Substitutions in an antibody Fv modelled against DndE

The starting design was an antibody Fv that sat across two stretches of the DNA sulfur modification protein DndE from Aquificae. Its light chain (LC) mainly covered one loop, while its heavy chain (HC) mainly met a helix end and the loop beyond it. All structures and outcomes here were computed, so they are predictions about binding and not measurements.

Target sequence: MKFNRIILDKKISQKLFILKGRTGLTPNILCRFGLILSLKDPTVPDPKWYKQDGQELMRHVLLGDLDTILICLFKQRAYRDGVNLKDEKLLLELFRAHINRGAELLYNRIKNLSSIKELIDL

Starting design: VH: EVKLVESGGDLVKPGGSLKLSCAASGFTFEDYFMSWVRQTPDKRLEWVATINMDGSEKYYPDSVKGRFTISRDNAKNTLYLQIDSLKSEDTAIYFCARNYLVPAMDYWGQGTSVTVSS VL: DIVMTQSPATLSVTPGDRVSLSCRASQTIGRNLHWYQQKSHESPRLLIKFADRLESGIPSRFSGSGSGSDFTLSINSVEPEDVGVYYCQNRIRGRLTFGGGTKLEIK

This is the structural model for those sequences.
């Protein structure tokens, strides 16, 4: 899967800024946790729902040492959802949708103290 | 042009067996998940099977599990549905459909009719 | 299993009317709601994916809205060719579920 960076939705970037204040974790780390939450969610995120008008994250910053495993987990989920893995445009759109939705899911969970326990147990 | 043509529908007795076929053309068949959806006489649509690209994973609702077997032959661009232990409630028009983008079914065949009657 | 409830069961209209068809899911499904049209003696045709994304070649008089569990298909100005049955559909955890359909007919 080829890309050098992603651009987040502005609303999601704002939620990541708030999460940084609550957790002390940087946006790239928060996005990695969010991605896992999104990949476990039984619904598929709308690949075109999120705008690209917010924070830019370079791939090596976003994924770091986990690049191979996170991309494989994403592709496995996309494959199980019936996505043609040769459709690079759709794969990237879905990947961005999962990153954005993941950050949103994480933001909602951290608002409730009990959700920290659920996140750790995953 | 994407084209899906079902065949093999027939009048059969309860407890019988039937094998449906769907001939695919106009696209790279092996790159797509494929599904069977049936329409009962009351016009309700019911999903009955999905198969992944290489045939290694197959999905069924509980209502047909154990009786229905979906399969594909990518060399022949053909999708199959084996229906065993036929029941009167299996009476329907059976459609072959191509899955695209999170299982919206963007192309459907014209259907083949299965009637289960004593 | 998720239950998809469509209403009304039948809708009788005059050409030019604006109409709305409802689909309700028994659980939240995000935007994983797709709409199909089936005209008499035809197979279903995909109209809308992800609640509001119009499929290529579908007239712009069709639109969709909603998220979560409540969804609407709207036809801005009904034409005689729009007669048929409209189905909503979702997929969650590999299981596909259709609504019971709404029959659209001309008075």
């Amino acid at each position: 899967m080829k890309f050098n960076r992603i651009i987040l939705d502005k609303k999601i970037s704002q939620k990541l800024f708030i999460l940084k204040g609550r957790t002390g974790l940087t946006p790239n780390i928060l996005c990695r946790f969010g991605l896992i939450l999104s990949l476990k969610d039984p619904t598929v995120p709308d690949p075109k729902w999120y705008k690209q008008d917010g924070q830019e994250l370079m791939r090596h910053v976003l994924l770091g040492d986990l690049d191979t495993i996170l991309i494989c987990l994403f592709k496995q989920r996309a494959y199980r959802d019936g996505v043609n893995l040769k459709d690079e445009k759709l794969l990237l759109e879905l990947f961005r949708a999962h990153i954005n939705r993941g950050a949103e899911l994480l933001y909602n969970r951290i608002k409730n103290l009990s959700s920290i326990k659920e996140l750790i147990d995953l | 042009e994407v084209k899906l043509v079902e065949s093999g529908g027939d009048l059969v007795k309860p407890g019988g067996s039937l094998k449906l076929s769907c001939a695919a053309s106009g696209f790279t068949f092996e790159d797509y998940f494929m599904s069977w959806v049936r329409q009962t006489p009351d016009k309700r649509l019911e999903w009955v099977a999905t198969i992944n690209m290489d045939g290694s994973e197959k999905y069924y609702p509980d209502s047909v599990k154990g009786r229905f077997t979906i399969s594909r032959d990518n060399a022949k661009n053909t999708l199959y549905l084996q229906i065993d232990s036929l029941k009167s409630e299996d009476t329907a028009i059976y459609f072959c459909a191509r899955n695209y983008l999170v299982p919206a079914m963007d192309y459907w065949g014209q259907g083949t009719s299965v009637t289960v009657s004593s | 299993d998720i239950v998809m409830t469509q209403s009304p069961a039948t809708l009788s209209v005059t050409p030019g009317d604006r109409v709305s068809l409802s689909c309700r899911a028994s659980q939240t499904i995000g935007r994983n709601l797709h709409w199909y049209q089936q005209k008499s003696h035809e197979s279903p045709r995909l109209l809308i994916k992800f609640a509001d994304r119009l499929e290529s070649g579908i007239p712009s008089r069709f639109s969709g809205s909603g998220s979560g569990s409540d969804f609407t298909l709207s036809i801005n100005s009904v034409e005689p060719e729009d007669v048929g049955v409209y189905y909503c559909q979702n997929r969650i955890r590999g299981r596909l579920t259709f609504g019971g359909g709404t029959k659209l007919e001309i008075k």

Numbering runs sequentially along each chain, and antibody residues carry HC or LC. LC N32, F50, I92 and R93 lay along the target loop from P42 to P47. Target D46 formed salt bridges with LC R31 and R53, but also had the acidic LC D52 nearby. On the other stretch, HC F33 touched target G82, and HC M53 rested against target Y79, V83 and N84.

The first mutant, LC R91T, ranked far worse than the starting design. The arginine, in CDR-L3, had hydrogen-bonded to the backbone of target R80 and leaned on D81. Threonine may be too short to reach the target from here, although the mutant gave no reliable pose in which to check this.

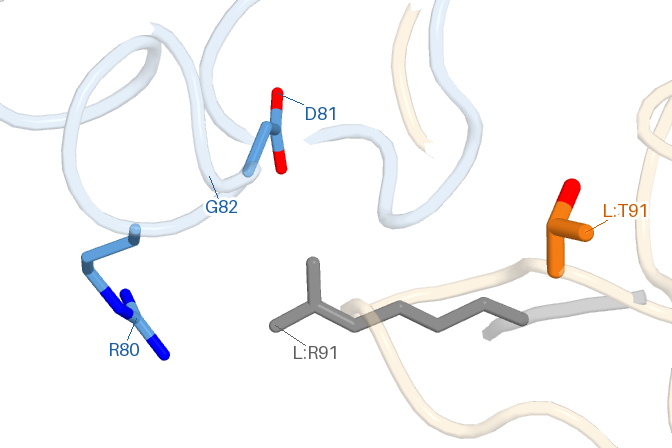
LC R91T near target R80, D81 and G82, with the old side chain gray, the new one orange and target residues blue. The close-ups each come from a single predicted structure, whose polar contacts are dashed; the text follows the consensus of the predictions, so the two can differ.

HC F33S + LC F50Y also underperformed badly in silico. HC F33 had covered target G82, and LC F50 had lain against target V44, D46 and P47. One ring was removed and the other gained a hydroxyl. Either could have disturbed the packing, but the complex was too uncertain to interpret.

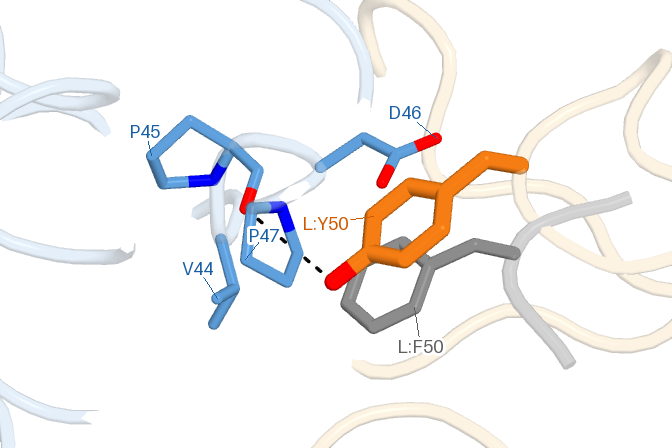
LC F50Y beside target V44, P45, D46 and P47.

With HC Y32D, the modelled interaction became much weaker. Neither tyrosine nor aspartate at this CDR-H1 position made a consistent target contact, so contacts did not explain the result. The tyrosine may have helped shape its own loop.

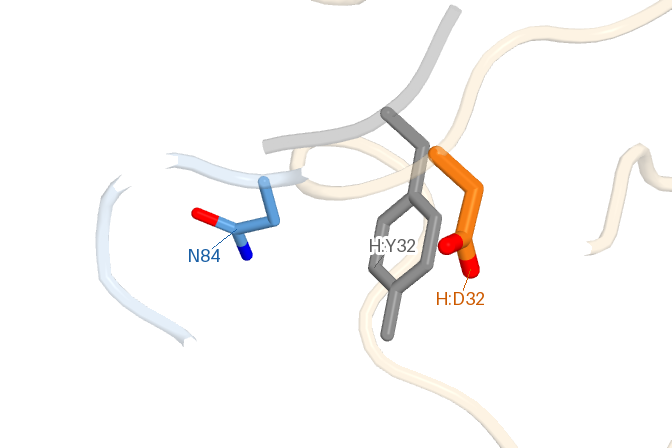
HC Y32D shown with target N84.

HC V102A + LC R31G ranked far worse, too. HC V102 had only grazed target D81, whereas LC R31 had paired with D46 and lain against W49. Losing the arginine looked the more costly change, but neither substitution was tested alone, and the mutant could not be placed with confidence.

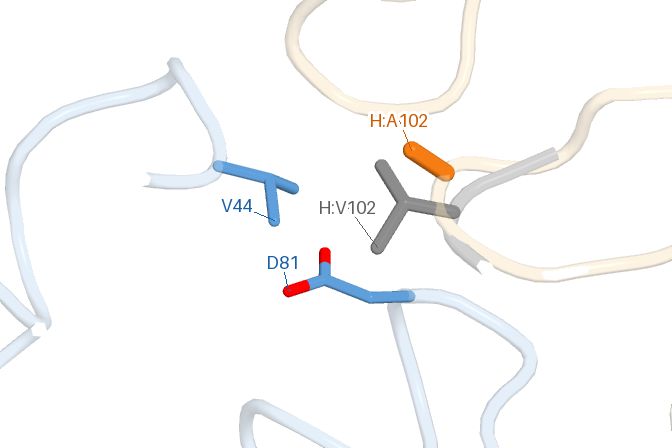
HC V102A with target V44 and D81.

The mutant HC Y100R + LC R53Y underperformed the starting design by a wide margin. It put a positive charge where HC Y100 had brushed the hydrophobic target L90, and removed the arginine that had bridged to target D46 and touched K48. With no dependable pose, the cause remained open.

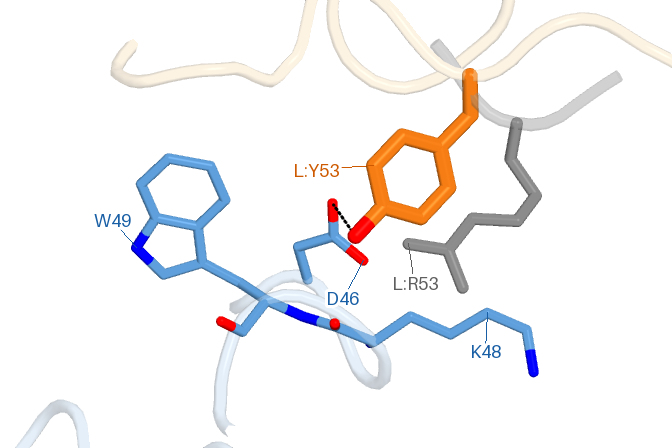
LC R53Y near target D46, K48 and W49.

HC Y32Q + LC G30I greatly weakened the modelled interaction and left the binding geometry unresolved. HC Y32 had made no lasting contact, and LC G30 had only skimmed target T43. Glycine allows backbone shapes that isoleucine resists, and the tyrosine may have been structural, so either loop could have been distorted.

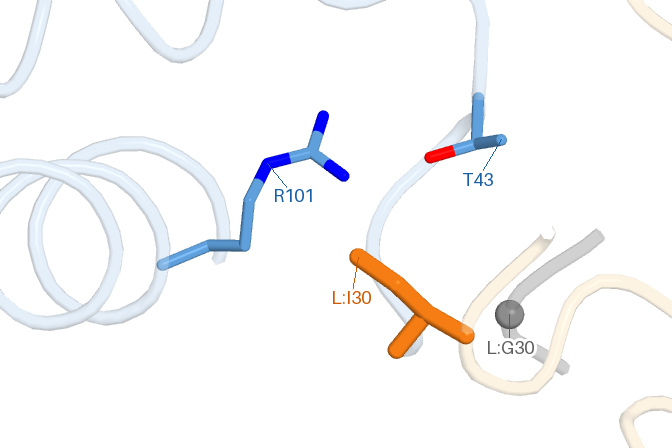
LC G30I with target T43 and R101.

Tried alone, LC F50Y ranked far worse, leaving the starting design still in place. A single added hydroxyl was thus enough to lose a credible pose, without HC F33S. The phenylalanine had faced target V44, D46 and P47, and a plausible reading is that this site had no room or no suitable partner for the polar group.

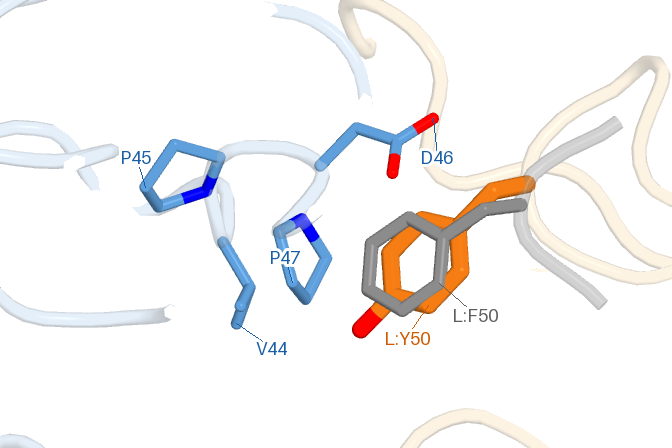
LC F50Y against the target loop from V44 to P47.

HC M53F outperformed the starting design in silico and became the best design so far. The CDR-H2 methionine had rested on target Y79, V83 and N84, and phenylalanine kept those contacts while adding G82. A flat, rigid ring may have fitted the end of the helix better than a flexible methionine did.

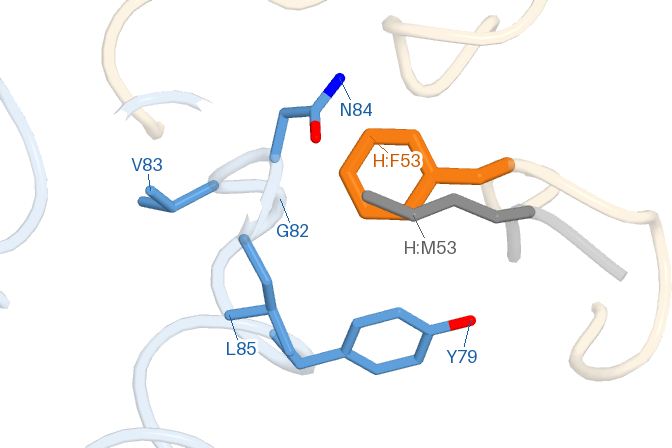
HC M53F among target Y79, G82, V83, N84 and L85.

Added to that design, LC R53E + LC R93V ranked worse. The glutamate replaced a salt bridge to target D46 with a like charge close by. The valine still touched target P42 and gained a backbone hydrogen bond to it, while LC I92 lost contact with target T43. Charge repulsion was a likely cost, though the pair did not isolate it.

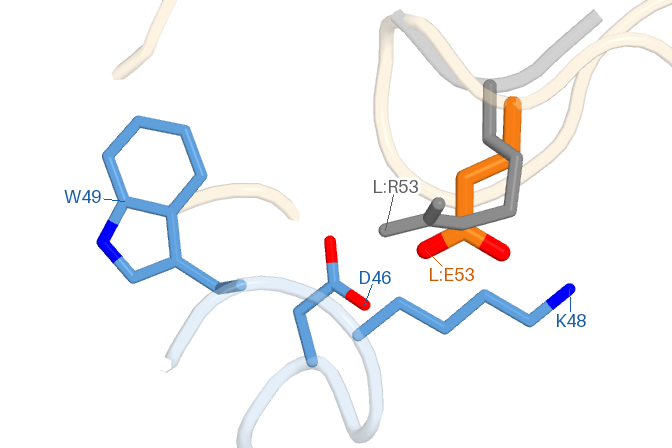
LC R53E near target D46, K48 and W49.

LC D52G left the modelled interaction essentially unchanged and was not kept. It removed an aspartate close to target D46, leaving a glycine with no regular contact. Perhaps the repulsion had been mild, or added loop flexibility offset its relief.

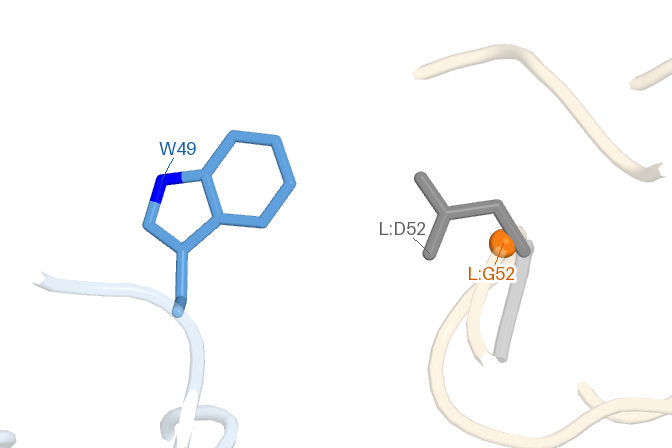
LC D52G shown with target W49.

HC P103I + LC R91Y ranked better, and both substitutions joined HC M53F in the best design so far. HC P103 had made no steady contact, and LC R91 was by then hydrogen-bonded to the backbone of target D81. Both new side chains settled against target V44, suggesting a benefit from enclosing this hydrophobic residue between CDR-H3 and CDR-L3.

The surrounding contacts shifted as well. HC L101 traded target L90 for V83, LC F50 reached target P45, and LC R93 gained a backbone hydrogen bond with target P42. HC D31 lost its packing against target N84 and its salt bridge with K86. The gain could be credited only to the pair.

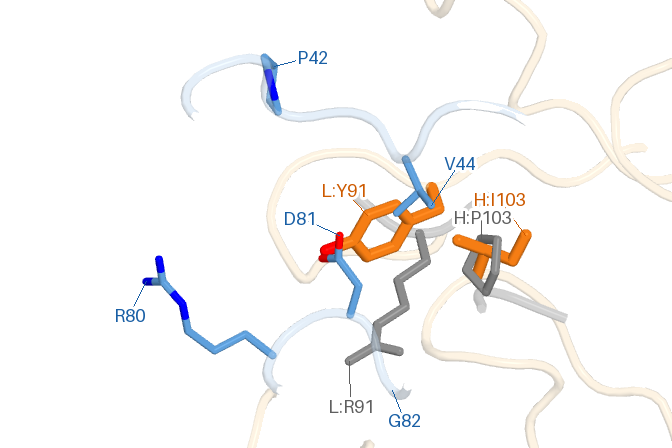
HC P103I + LC R91Y with target P42, V44, R80, D81 and G82.

At the same positions, HC I103V + LC Y91I underperformed the best design so far. The HC valine still touched target V44, but the LC isoleucine no longer engaged the target. Together with the earlier threonine, this suggested that short, branched side chains suited LC position 91 poorly, although trimming HC I103 may also have contributed.

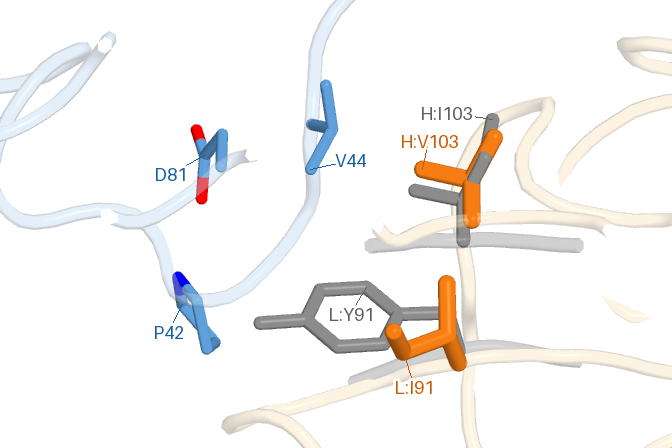
HC I103V + LC Y91I with target P42, V44 and D81.

HC F53Q + LC N32Q ranked about level and was set aside. The HC glutamine exchanged the ring's broad packing for a hydrogen bond to the backbone of target G82, and HC F33 lost contact with target R80. The LC glutamine did what asparagine had done, touching target T43 and hydrogen-bonding to the V44 backbone, so either amide seemed able to serve there.

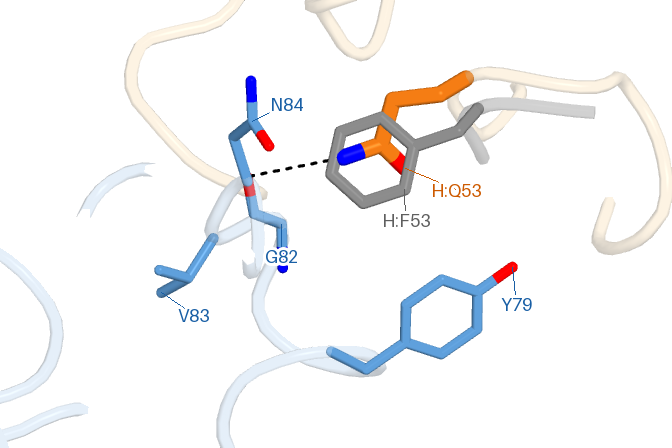
HC F53Q beside target Y79, G82, V83 and N84.

LC R53K made no appreciable difference in silico, and the arginine stayed. Lysine preserved both the salt bridge with target D46 and the contact with K48, as expected of another long, positive side chain. LC F50 also regained a contact with target V44, without evident benefit.

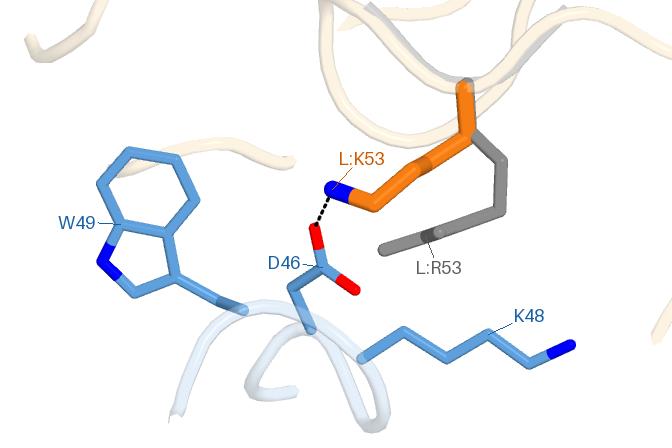
LC R53K near target D46, K48 and W49.

On its own, HC F53Q ranked much the same as the best design so far and was not adopted. This time glutamine only brushed target Y79, G82, V83 and N84. HC D31 lost a hydrogen bond to target N84, and HC F33 again lost target R80. The contacts did not explain why this cost so little, and the result showed that the ring was not essential in this background.

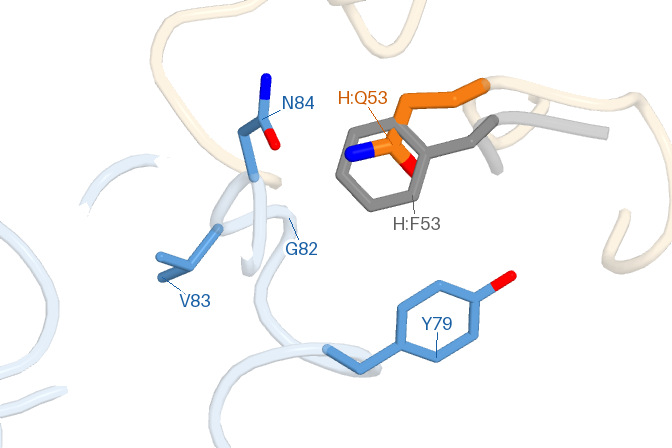
HC F53Q with target Y79, G82, V83 and N84.

With HC V102I + LC R53G, the modelled interaction grew stronger, and both substitutions were kept. Isoleucine retained the backbone hydrogen bond and packing that valine had by then established with target D81. Glycine gave up the salt bridge to target D46 and the contact with K48. Elsewhere, LC F50 regained target V44, and HC D31 lost its hydrogen bond to target N84. The larger isoleucine may have filled space better, or glycine may have let CDR-L2 settle, but the contacts did not decide between these. The salt bridge, at least, was dispensable here.

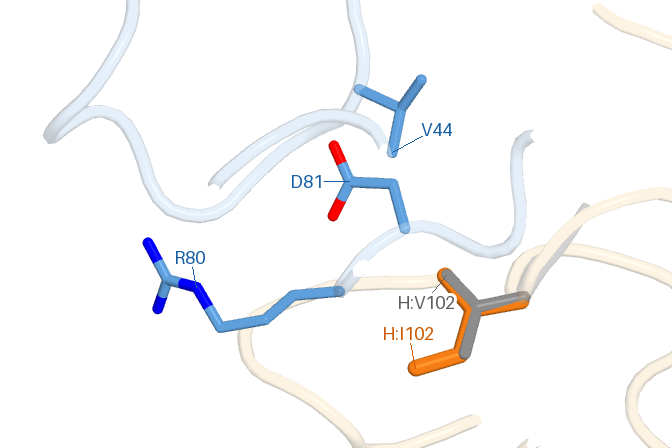
HC V102I with target V44, R80 and D81.

The best design overall carried HC M53F + HC V102I + HC P103I + LC R53G + LC R91Y. It ranked far better than the starting design, and its interface was predicted with confidence.

Final design: VH: EVKLVESGGDLVKPGGSLKLSCAASGFTFEDYFMSWVRQTPDKRLEWVATINFDGSEKYYPDSVKGRFTISRDNAKNTLYLQIDSLKSEDTAIYFCARNYLIIAMDYWGQGTSVTVSS VL: DIVMTQSPATLSVTPGDRVSLSCRASQTIGRNLHWYQQKSHESPRLLIKFADGLESGIPSRFSGSGSGSDFTLSINSVEPEDVGVYYCQNYIRGRLTFGGGTKLEIK

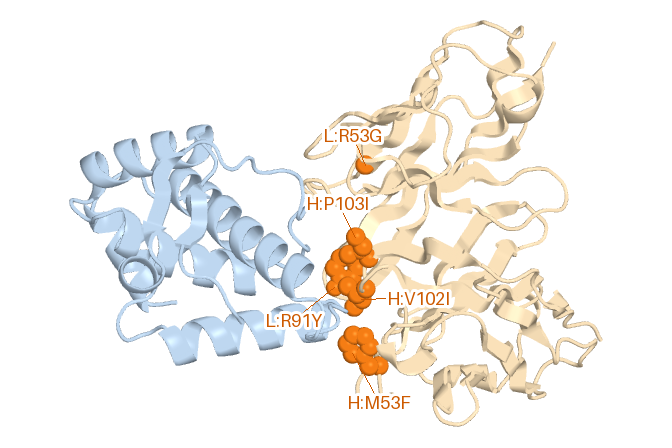
The whole final complex, with the target pale blue, the antibody pale orange and side chains that differ from the start as orange spheres.

The predictions favored a binder that surrounded target V44 with hydrophobic and aromatic side chains: isoleucine at HC 103, tyrosine at LC 91 and phenylalanine at LC 50. Along the same loop, the favored design kept an amide at LC 32 for the target V44 backbone, arginine at LC 31 for target D46 and W49, and LC I92 and R93 against target P42. At the helix end, HC F33 covered target R80 to G82, HC L101 met target V83, and HC I102 held target D81 through packing and a backbone hydrogen bond. At HC 53, phenylalanine was preferred to methionine, and glutamine later did about as well.

The predictions argued most directly against tyrosine at LC 50, threonine at LC 91 and aspartate at HC 32, even though HC 32 had no consistent target contact. Evidence from paired substitutions, and therefore less certain, also counted against isoleucine at LC 91, removing LC R31, and an acid at LC 53 beside target D46. LC 53 did not need a positive charge in the final design, whose predicted gains came with wider nonpolar packing and backbone hydrogen bonds even as salt bridges were given up.